A nanobody against dihydroneopterin aldolase

The surface this nanobody covers on 7,8-dihydroneopterin aldolase from Ectothiorhodospiraceae is mostly helical, with a strand and loops along its edge, and it mixes charged and nonpolar side chains. Nothing here is measured: the structures are computed, and each change in binding reflects how a predictive model rates the variant's interface.

Target sequence: MDTVFLREIRLETTIGVTAWERQVRQTLLLDLDLGTDTRPAAESDDIQAAVDYAAVARFVQALAAEGECQLLETLAEHIADELRTQFGLPWVRLRLSKSGILPQCRTVGICIERGEQP

Starting nanobody: EVQLVESGGGLVQPGGSLRLSCAASGVIDDVDLVGWFRQAPGKGREFVATHRSVGKYVRTNYADSVKGRFTISRDNAGNSVYLQMNSLRAEDTAVYYCLFFRTDEGRGFEPYQYWGQGTQVTVSS

Predicted complex (target, then binder):
């Protein structure tokens, strides 16, 4: 399946369960792979047939700014679900990362894949 | 240099209503989210209501504790946001903050959050 991809989208959100975490803004990095057939856009040279990756980037940044979620897993599920339903994307894969959380490692994150790939 | 000015807070009896307003003092292009958050003494700042508007993708969200009682709205010019608060309860007592959020496409989608100074809402008999 063809994909449109975005790398290192900066999300500023509140994430975590502790009172301290709920009082601060943290920066996460989001990587997206969006499954879509790119041939209709290429054949027509019509911007309306293509995935609007600028709109996708702004959309996920605004969604994260709500700061409603406590867990990375929950935020990742919300991003995937809203991208599939609002943008009509049949398949999404994403990686959501934060750094500096554990003394044992530099980065922790989640990678999920949702929807149907041929 | 953008500043948000909140107004409309005050003291109200349980069951009463207040309407909070938040106005931007300057021009903010491409505001993708406006919202209201609140902070009670000794607690973290909690989500109350937001309105996302990214191109044609529009969604309004409310905290479960305020659904059916609070309504967020935004004026046609987009420089002001409101929170209509009905059926107020003692648990709604808090400092209420407005948020305007945008990204700067010209700077690689750099996110910016603008927060107001807060307005006190006190629900007491």
């Amino acid at each position: 399946m063809d994909t449109v991809f975005l790398r290192e989208i900066r999300l500023e959100t509140t994430i975590g369960v502790t009172a301290w975490e709920r009082q601060v803004r943290q920066t996460l990095l989001l990587d997206l792979d969006l499954g879509t057939d790119t041939r209709p856009a290429a054949e027509s040279d019509d911007i309306q047939a293509a995935v609007d990756y600028a709109a996708v980037a702004r959309f996920v940044q605004a969604l994260a700014a709500e700061g409603e979620c406590q867990l990375l897993e929950t935020l990742a599920e919300h991003i995937a679900d809203e991208l599939r339903t609002q943008f009509g994307l049949p398949w999404v894969r994403l990686r959501l990362s934060k750094s500096g959380i554990l003394p044992q490692c530099r980065t922790v994150g989640i990678c999920i894949e949702r929807g149907e790939q041929p | 240099e953008v500043q948000l000015v909140e107004s409309g807070g005050g003291l109200v009896q349980p069951g009463g209503s207040l309407r909070l307003s938040c106005a931007a003092s300057g021009v903010i292009d491409d505001v993708d989210l406006v919202g209201w958050f609140r902070q009670a003494p000794g607690k973290g700042r909690e989500f109350v209501a937001t309105h996302r508007s990214v191109g044609k993708y529009v969604r309004t969200n409310y905290a479960d504790s305020v659904k059916g009682r609070f309504t967020i709205s935004r004026d046609n010019a987009g420089n002001s946001v409101y929170l209509q608060m009905n059926s107020l309860r003692a648990e709604d007592t808090a400092v209420y903050y407005c948020l305007f959020f945008r990204t700067d496409e010209g700077r690689g989608f750099e996110p910016y959050q603008y927060w107001g100074q807060g307005t006190q809402v006190t629900v007491s008999s």

Residues are numbered sequentially along each chain, not by an antibody scheme. Each variant is built on the best design so far, the template, and compared with it.

1. Set against the template, Y57->R/R59->N/E105->Y is predicted to be far inferior in binding. In the template, the binder's Y57 lies against target F59, Q86 and F87, while its R59 and E105 form salt bridges with target E82 and R58. The variant gives up the ring and both charge pairs. It has no reliable pose, so its own contacts are unknown.

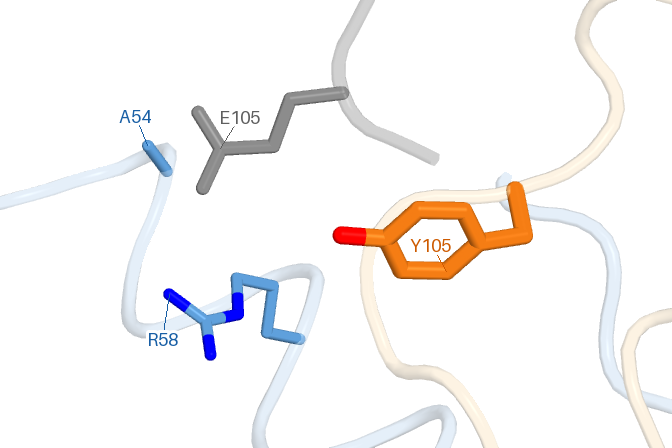
E105->Y laid onto the template's pose near target A54 and R58, with the old side chain gray, the new one orange and target residues blue. Dashes in these pictures mark polar contacts in a single prediction; the description keeps to bonds found in a majority of the models.

2. The predicted effect of R59->I/F101->I on binding is strongly unfavorable. Isoleucine cannot pair with target E82, and it offers less flat surface than the binder's F101, which rests on target Q61, A62 and A65. Either loss could explain why the model cannot place this variant with confidence.

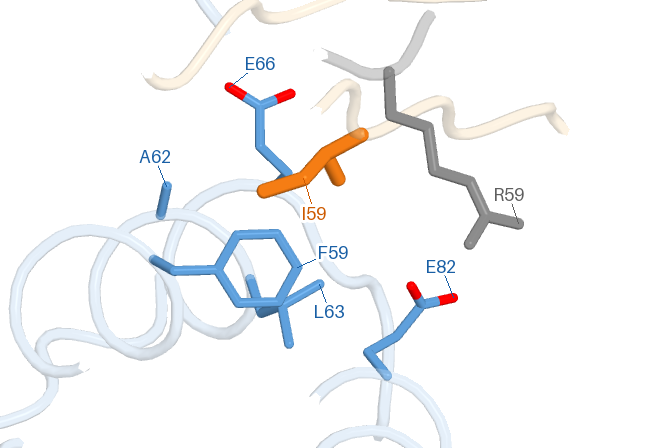
R59->I with target F59, A62, L63, E66 and E82.

3. With T50->V/Y57->F/F101->L, the modelled association is heavily disfavored relative to the template. These mutations look conservative, yet no dependable pose emerges. Valine is about the size of the binder's T50 but lacks the hydroxyl for its hydrogen bond to target E66. Position 57 also loses a hydroxyl and position 101 its ring, so the cause is ambiguous.

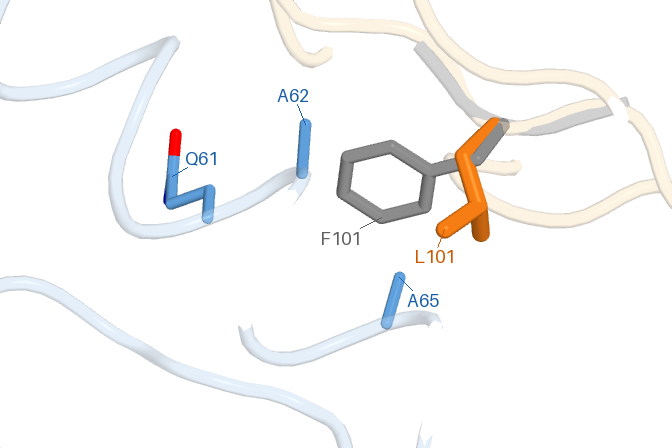
F101->L laid onto the template's pose beside target Q61, A62 and A65.

4. The Y57->L/T103->Q variant is predicted to be a much worse binder than the template. Leucine may cover target F59 and F87 less well than an aromatic ring does, and glutamine puts a longer side chain where the binder's T103 meets target Q61. With the pose uncertain, both remain inferences.

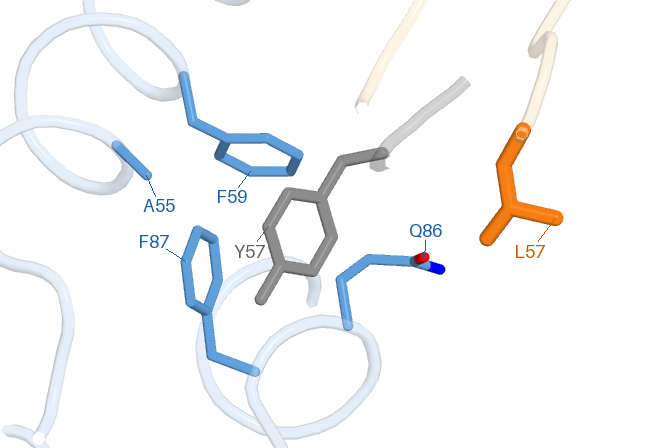
Y57->L laid onto the template's pose among target A55, F59, Q86 and F87.

5. After L33->I/F109->G, the nanobody is expected to bind far more loosely, and it finds no clear seat on the target. Its L33 touches target A65 and E66, and its F109 lies over target A54, A57 and R58. Glycine could in principle keep the backbone hydrogen bond from position 109 to target Q61, but it removes the whole ring and probably loosens CDR3.

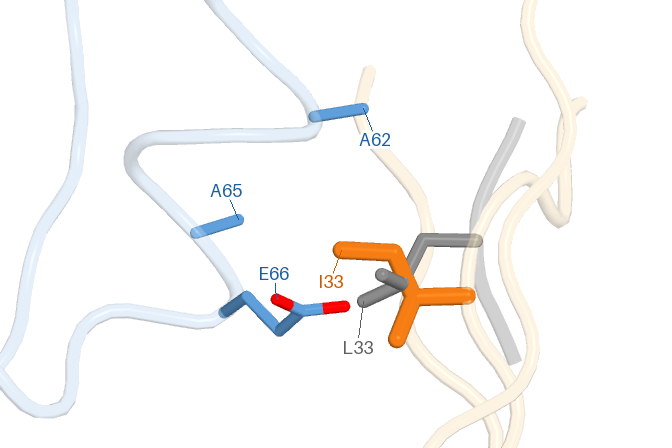
L33->I next to target A62, A65 and E66.

6. Compared with the template, R59->Y/E105->W/Q113->K comes out far inferior in predicted binding, with no trustworthy pose. Bulky aromatics replace the partners of target E82 and R58. The binder's Q113, which hydrogen-bonds to the backbone of target E12, becomes a positive residue beside target R25. Poorer charge matching is a plausible cause.

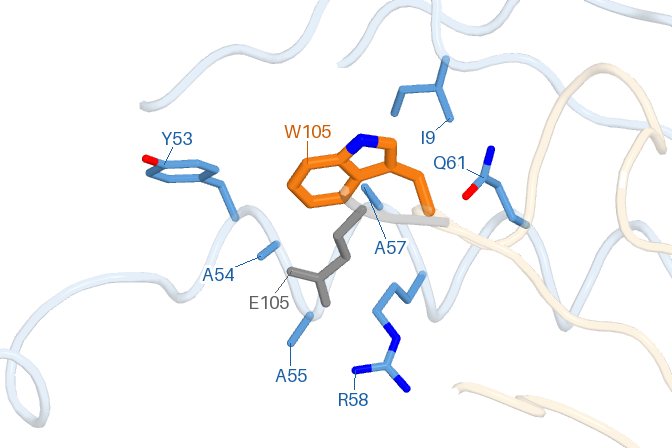
E105->W laid onto the template's pose, with nearby target residues including A54, A57, R58 and Q61.

7. For D32->F/E105->Q, the computed effect on binding is sharply unfavorable, and the placement is unresolved. The binder's D32 and E105 both form salt bridges with target R58, and this variant neutralizes both. That suggests the arginine needs an acidic partner, although the bulk of phenylalanine could also be to blame.

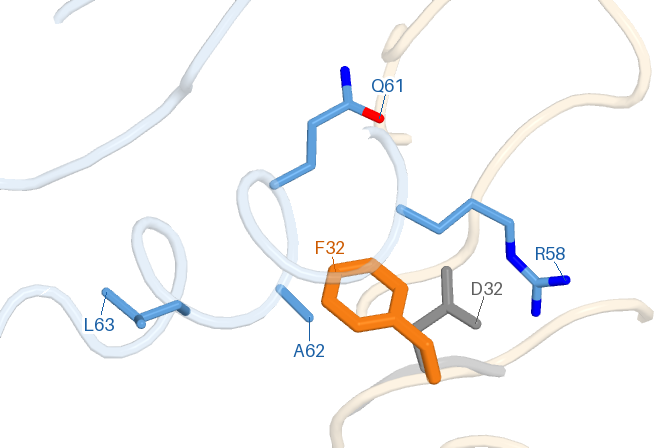
D32->F laid onto the template's pose near target R58, Q61, A62 and L63.

8. The nanobody carrying Y57->R/T103->L is predicted to associate much less favorably than the template. Arginine brings a charge to the largely nonpolar patch at target F59 and F87, while leucine adds bulk against target Q61. No firm pose results, and as in variant 4, the two positions cannot be separated.

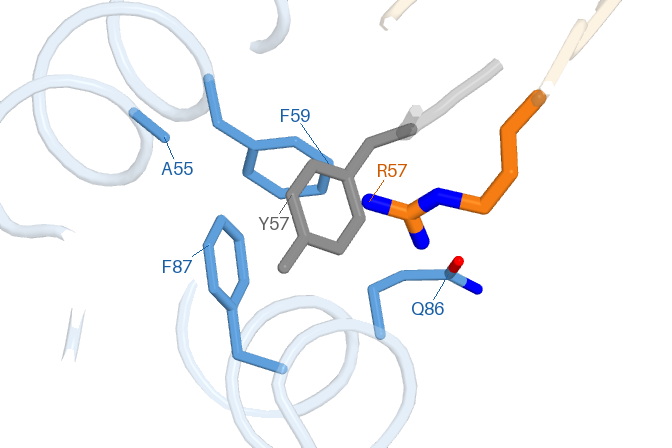
Y57->R laid onto the template's pose among target A55, F59, Q86 and F87.

9. D30->T/L33->Q/F109->I makes a far poorer binder than the template in the model. The binder's D30 only grazes target R58, so it seems the least likely cause. Glutamine puts a polar group by target A65, and isoleucine may not cover target A54 and A57 as the ring does. There is no convincing pose to check this against.

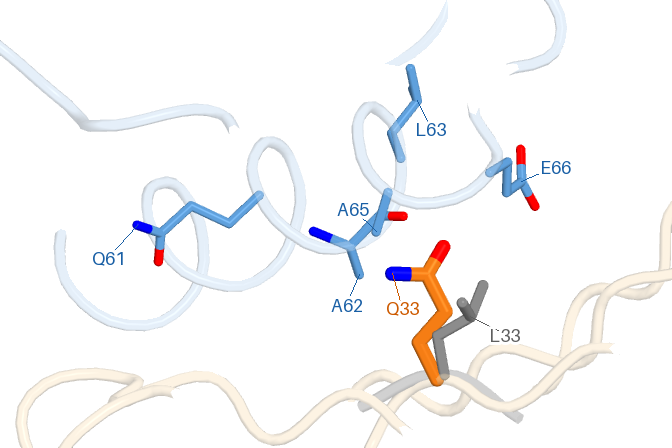
L33->Q beside target Q61, A62, L63, A65 and E66.

10. Following L33->I/R59->H/Q113->R, predicted binding is much looser and the binder's position is uncertain. Histidine is shorter than arginine and mostly neutral, a poor substitute opposite target E82. The new arginine could be repelled by target R25, and isoleucine changes the shape presented to target A65 and E66.

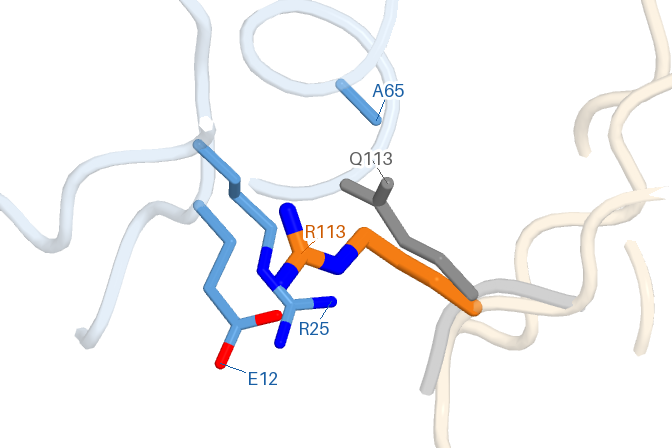
Q113->R with target E12, R25 and A65.

11. Against the template, R59->P/F101->D/F109->L is predicted to bind far less well, again without a credible pose. Proline removes the salt bridge to target E82 and may distort the binder's backbone. CDR3 also loses both rings that lie on the target helix, one of them to a charge facing target A62 and A65.

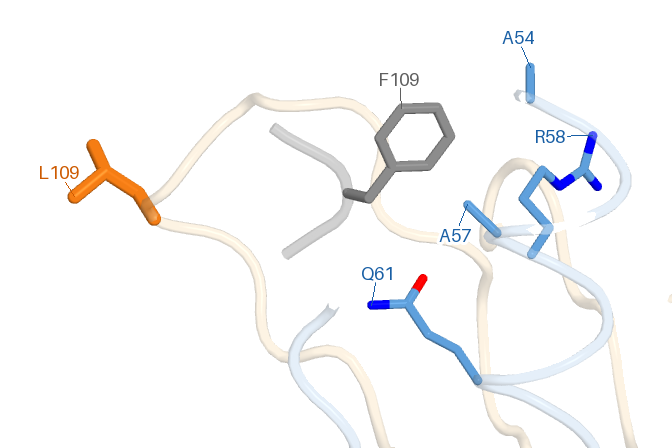
F109->L laid onto the template's pose over target A54, A57, R58 and Q61.

12. The predicted effect of D29->P/T103->V/Q113->S on binding is favorable. Valine keeps threonine's compact shape but is nonpolar, and it now touches target R58 as well as Q61. Serine hydrogen-bonds to target E12, giving up glutamine's packing on target R25. Binder position 29 has no lasting contact before or after, and the binder's R59 loses its packing on target E82. No single mutation can take the credit, and all three enter the new template.

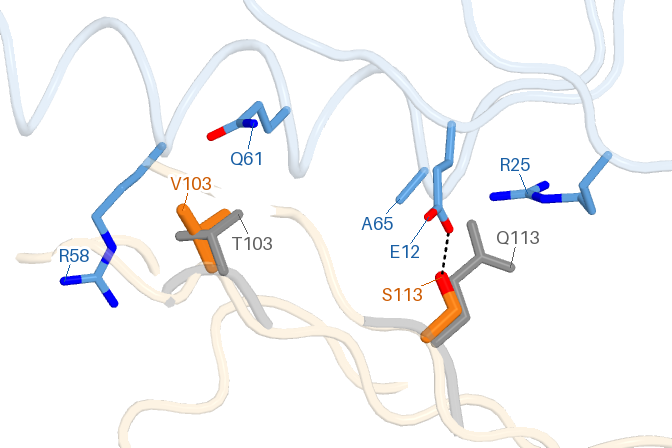
T103->V and Q113->S with target E12, R25, R58, Q61 and A65.

13. With L33->A/R52->I, the modelled association is favored over the template. The binder's R52 had salt bridges to target E66 and E82 and lay on A62 and L63. Isoleucine gives up the bridges, keeps that packing and adds target F59, suggesting that this spot suits a nonpolar side chain. Alanine withdraws from target A65 and E66 and only brushes A62. The binder's V54 and Y57 now reach target A55, and its F47 reaches E66, as if the smaller residues let it settle closer. This variant becomes the template.

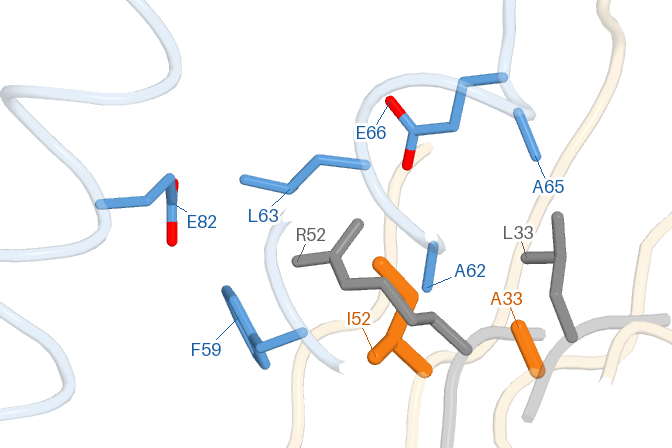
R52->I and L33->A with target F59, A62, L63, A65, E66 and E82.

14. The I52->Y/V54->I/G108->M variant is predicted to be a much worse binder than the template. The binder's I52 and V54 both sit against target F59, where larger residues may not fit. Its G108 makes a backbone hydrogen bond to target R10, perhaps from a conformation that methionine adopts less easily. No settled pose is available to tell these apart.

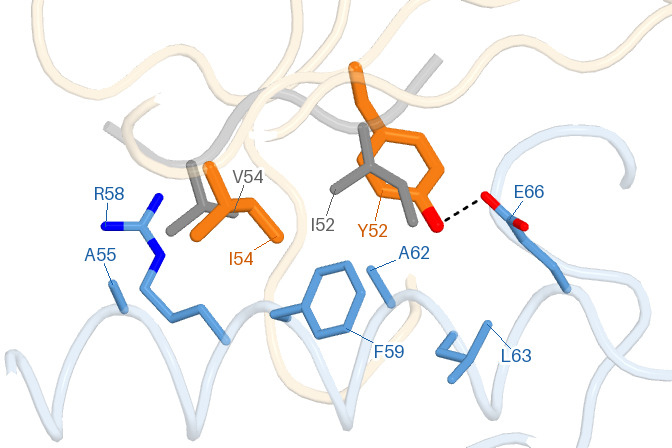
V54->I and I52->Y with target A55, R58, F59, A62, L63 and E66.

15. After I52->R/S113->E, the nanobody is expected to bind far more weakly, and its pose is undetermined. Arginine was accommodated at 52 in earlier templates, but it may fit less well now that position 33 is alanine. The binder's S113 by now only skims target R25, and a glutamate there could be repelled by target E12.

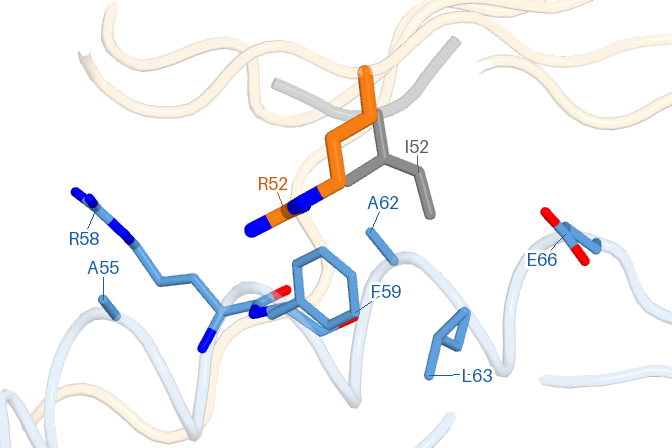
I52->R laid onto the template's pose near target F59, A62, L63 and E66.

16. Set against the template, G106->A/Y112->L is superior in predicted binding. Neither binder position holds a steady contact with the target before or after, so direct contacts do not explain the gain. Elsewhere, the binder's N61 comes to rest on target E66, and its E110 no longer sits close to the like charge of target E12. A subtle reshaping of CDR3 may be responsible. Both mutations are carried forward.

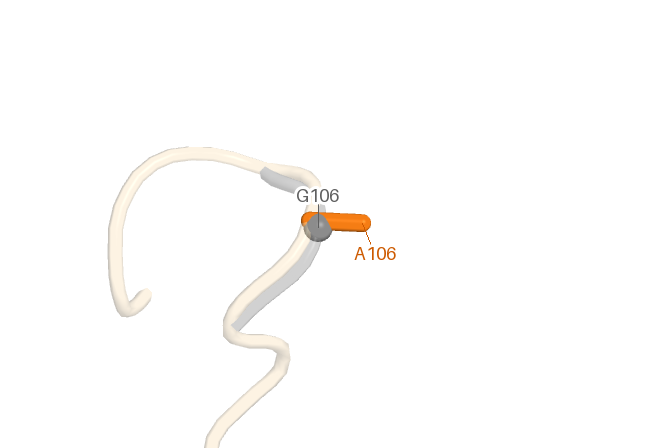
G106->A, with no target residue close enough to be drawn.

17. For Y57->F/R59->E, the computed effect on binding is strongly unfavorable, leaving no reliable pose. In this template the binder's R59 lies along target F59 and L63 and forms salt bridges with target E66 and E82. Glutamate would place a negative charge between those acids. That seems a likelier cause than the hydroxyl lost at binder position 57.

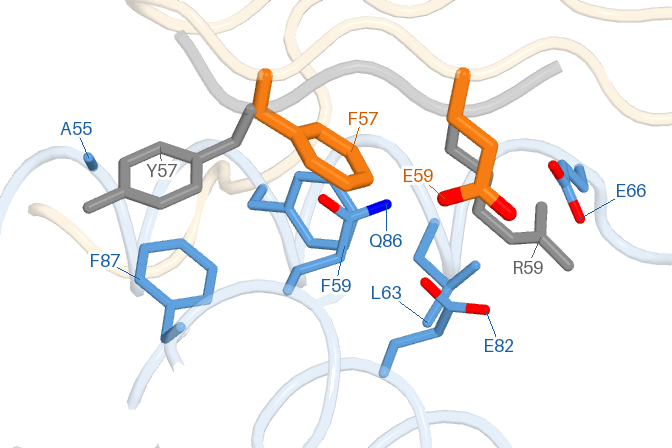
R59->E and Y57->F laid onto the template's pose with target F59, L63, E66, E82, Q86 and F87.

18. The nanobody carrying V54->L/Y57->F/S113->G is predicted to associate far less favorably than the template, and it cannot be placed with assurance. Leucine may crowd target A55, R58 and F59, where valine fits, while the binder's S113 has no steady contact left to lose. Every variant containing Y57->F fares badly, so the hydroxyl may matter, but that mutation is never tried alone.

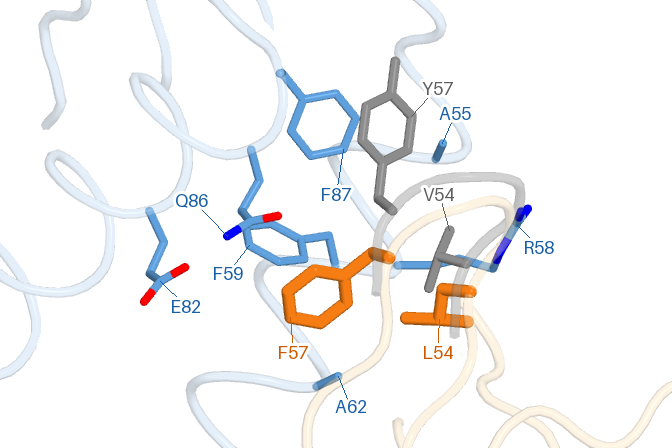
Y57->F and V54->L with target A55, R58, F59, A62, E82, Q86 and F87.

The best design is variant 16, which carries D29->P/L33->A/R52->I/T103->V/G106->A/Y112->L/Q113->S. It is predicted to bind far better than the starting nanobody, with a confidently modelled interface.

Final nanobody: EVQLVESGGGLVQPGGSLRLSCAASGVIPDVDAVGWFRQAPGKGREFVATHISVGKYVRTNYADSVKGRFTISRDNAGNSVYLQMNSLRAEDTAVYYCLFFRVDEARGFEPLSYWGQGTQVTVSS

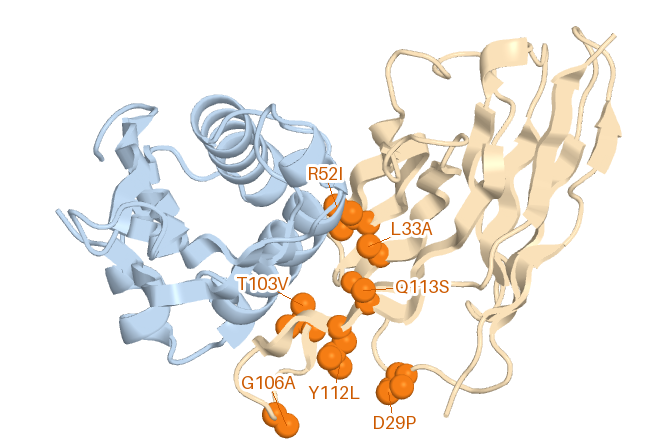
The whole final complex, with the target pale blue, the binder pale orange and side chains that differ from the start as orange spheres.

For this target, the predictions favor nonpolar cover along the helix from A54 to E66, with matched charges around it. On the binder, that means aromatic rings at 57, 101 and 109 and compact aliphatic residues at 52, 54 and 103. The preferred design keeps D32 and E105 for target R58, E110 for target R10, and R59 for target E66 and E82, while its T50 and N61 hydrogen-bond to target E66. Small residues at binder positions 33 and 113 accompany predicted gains, as do changes at 106 and 112, away from the contact surface.

The predictions argue against removing those rings, neutralizing the partners of target R58, replacing the binder's R59, enlarging its I52 or V54, or putting a charge at its position 113. Since every variant combines mutations, these preferences are inferred from groups of changes and are not established for any one position.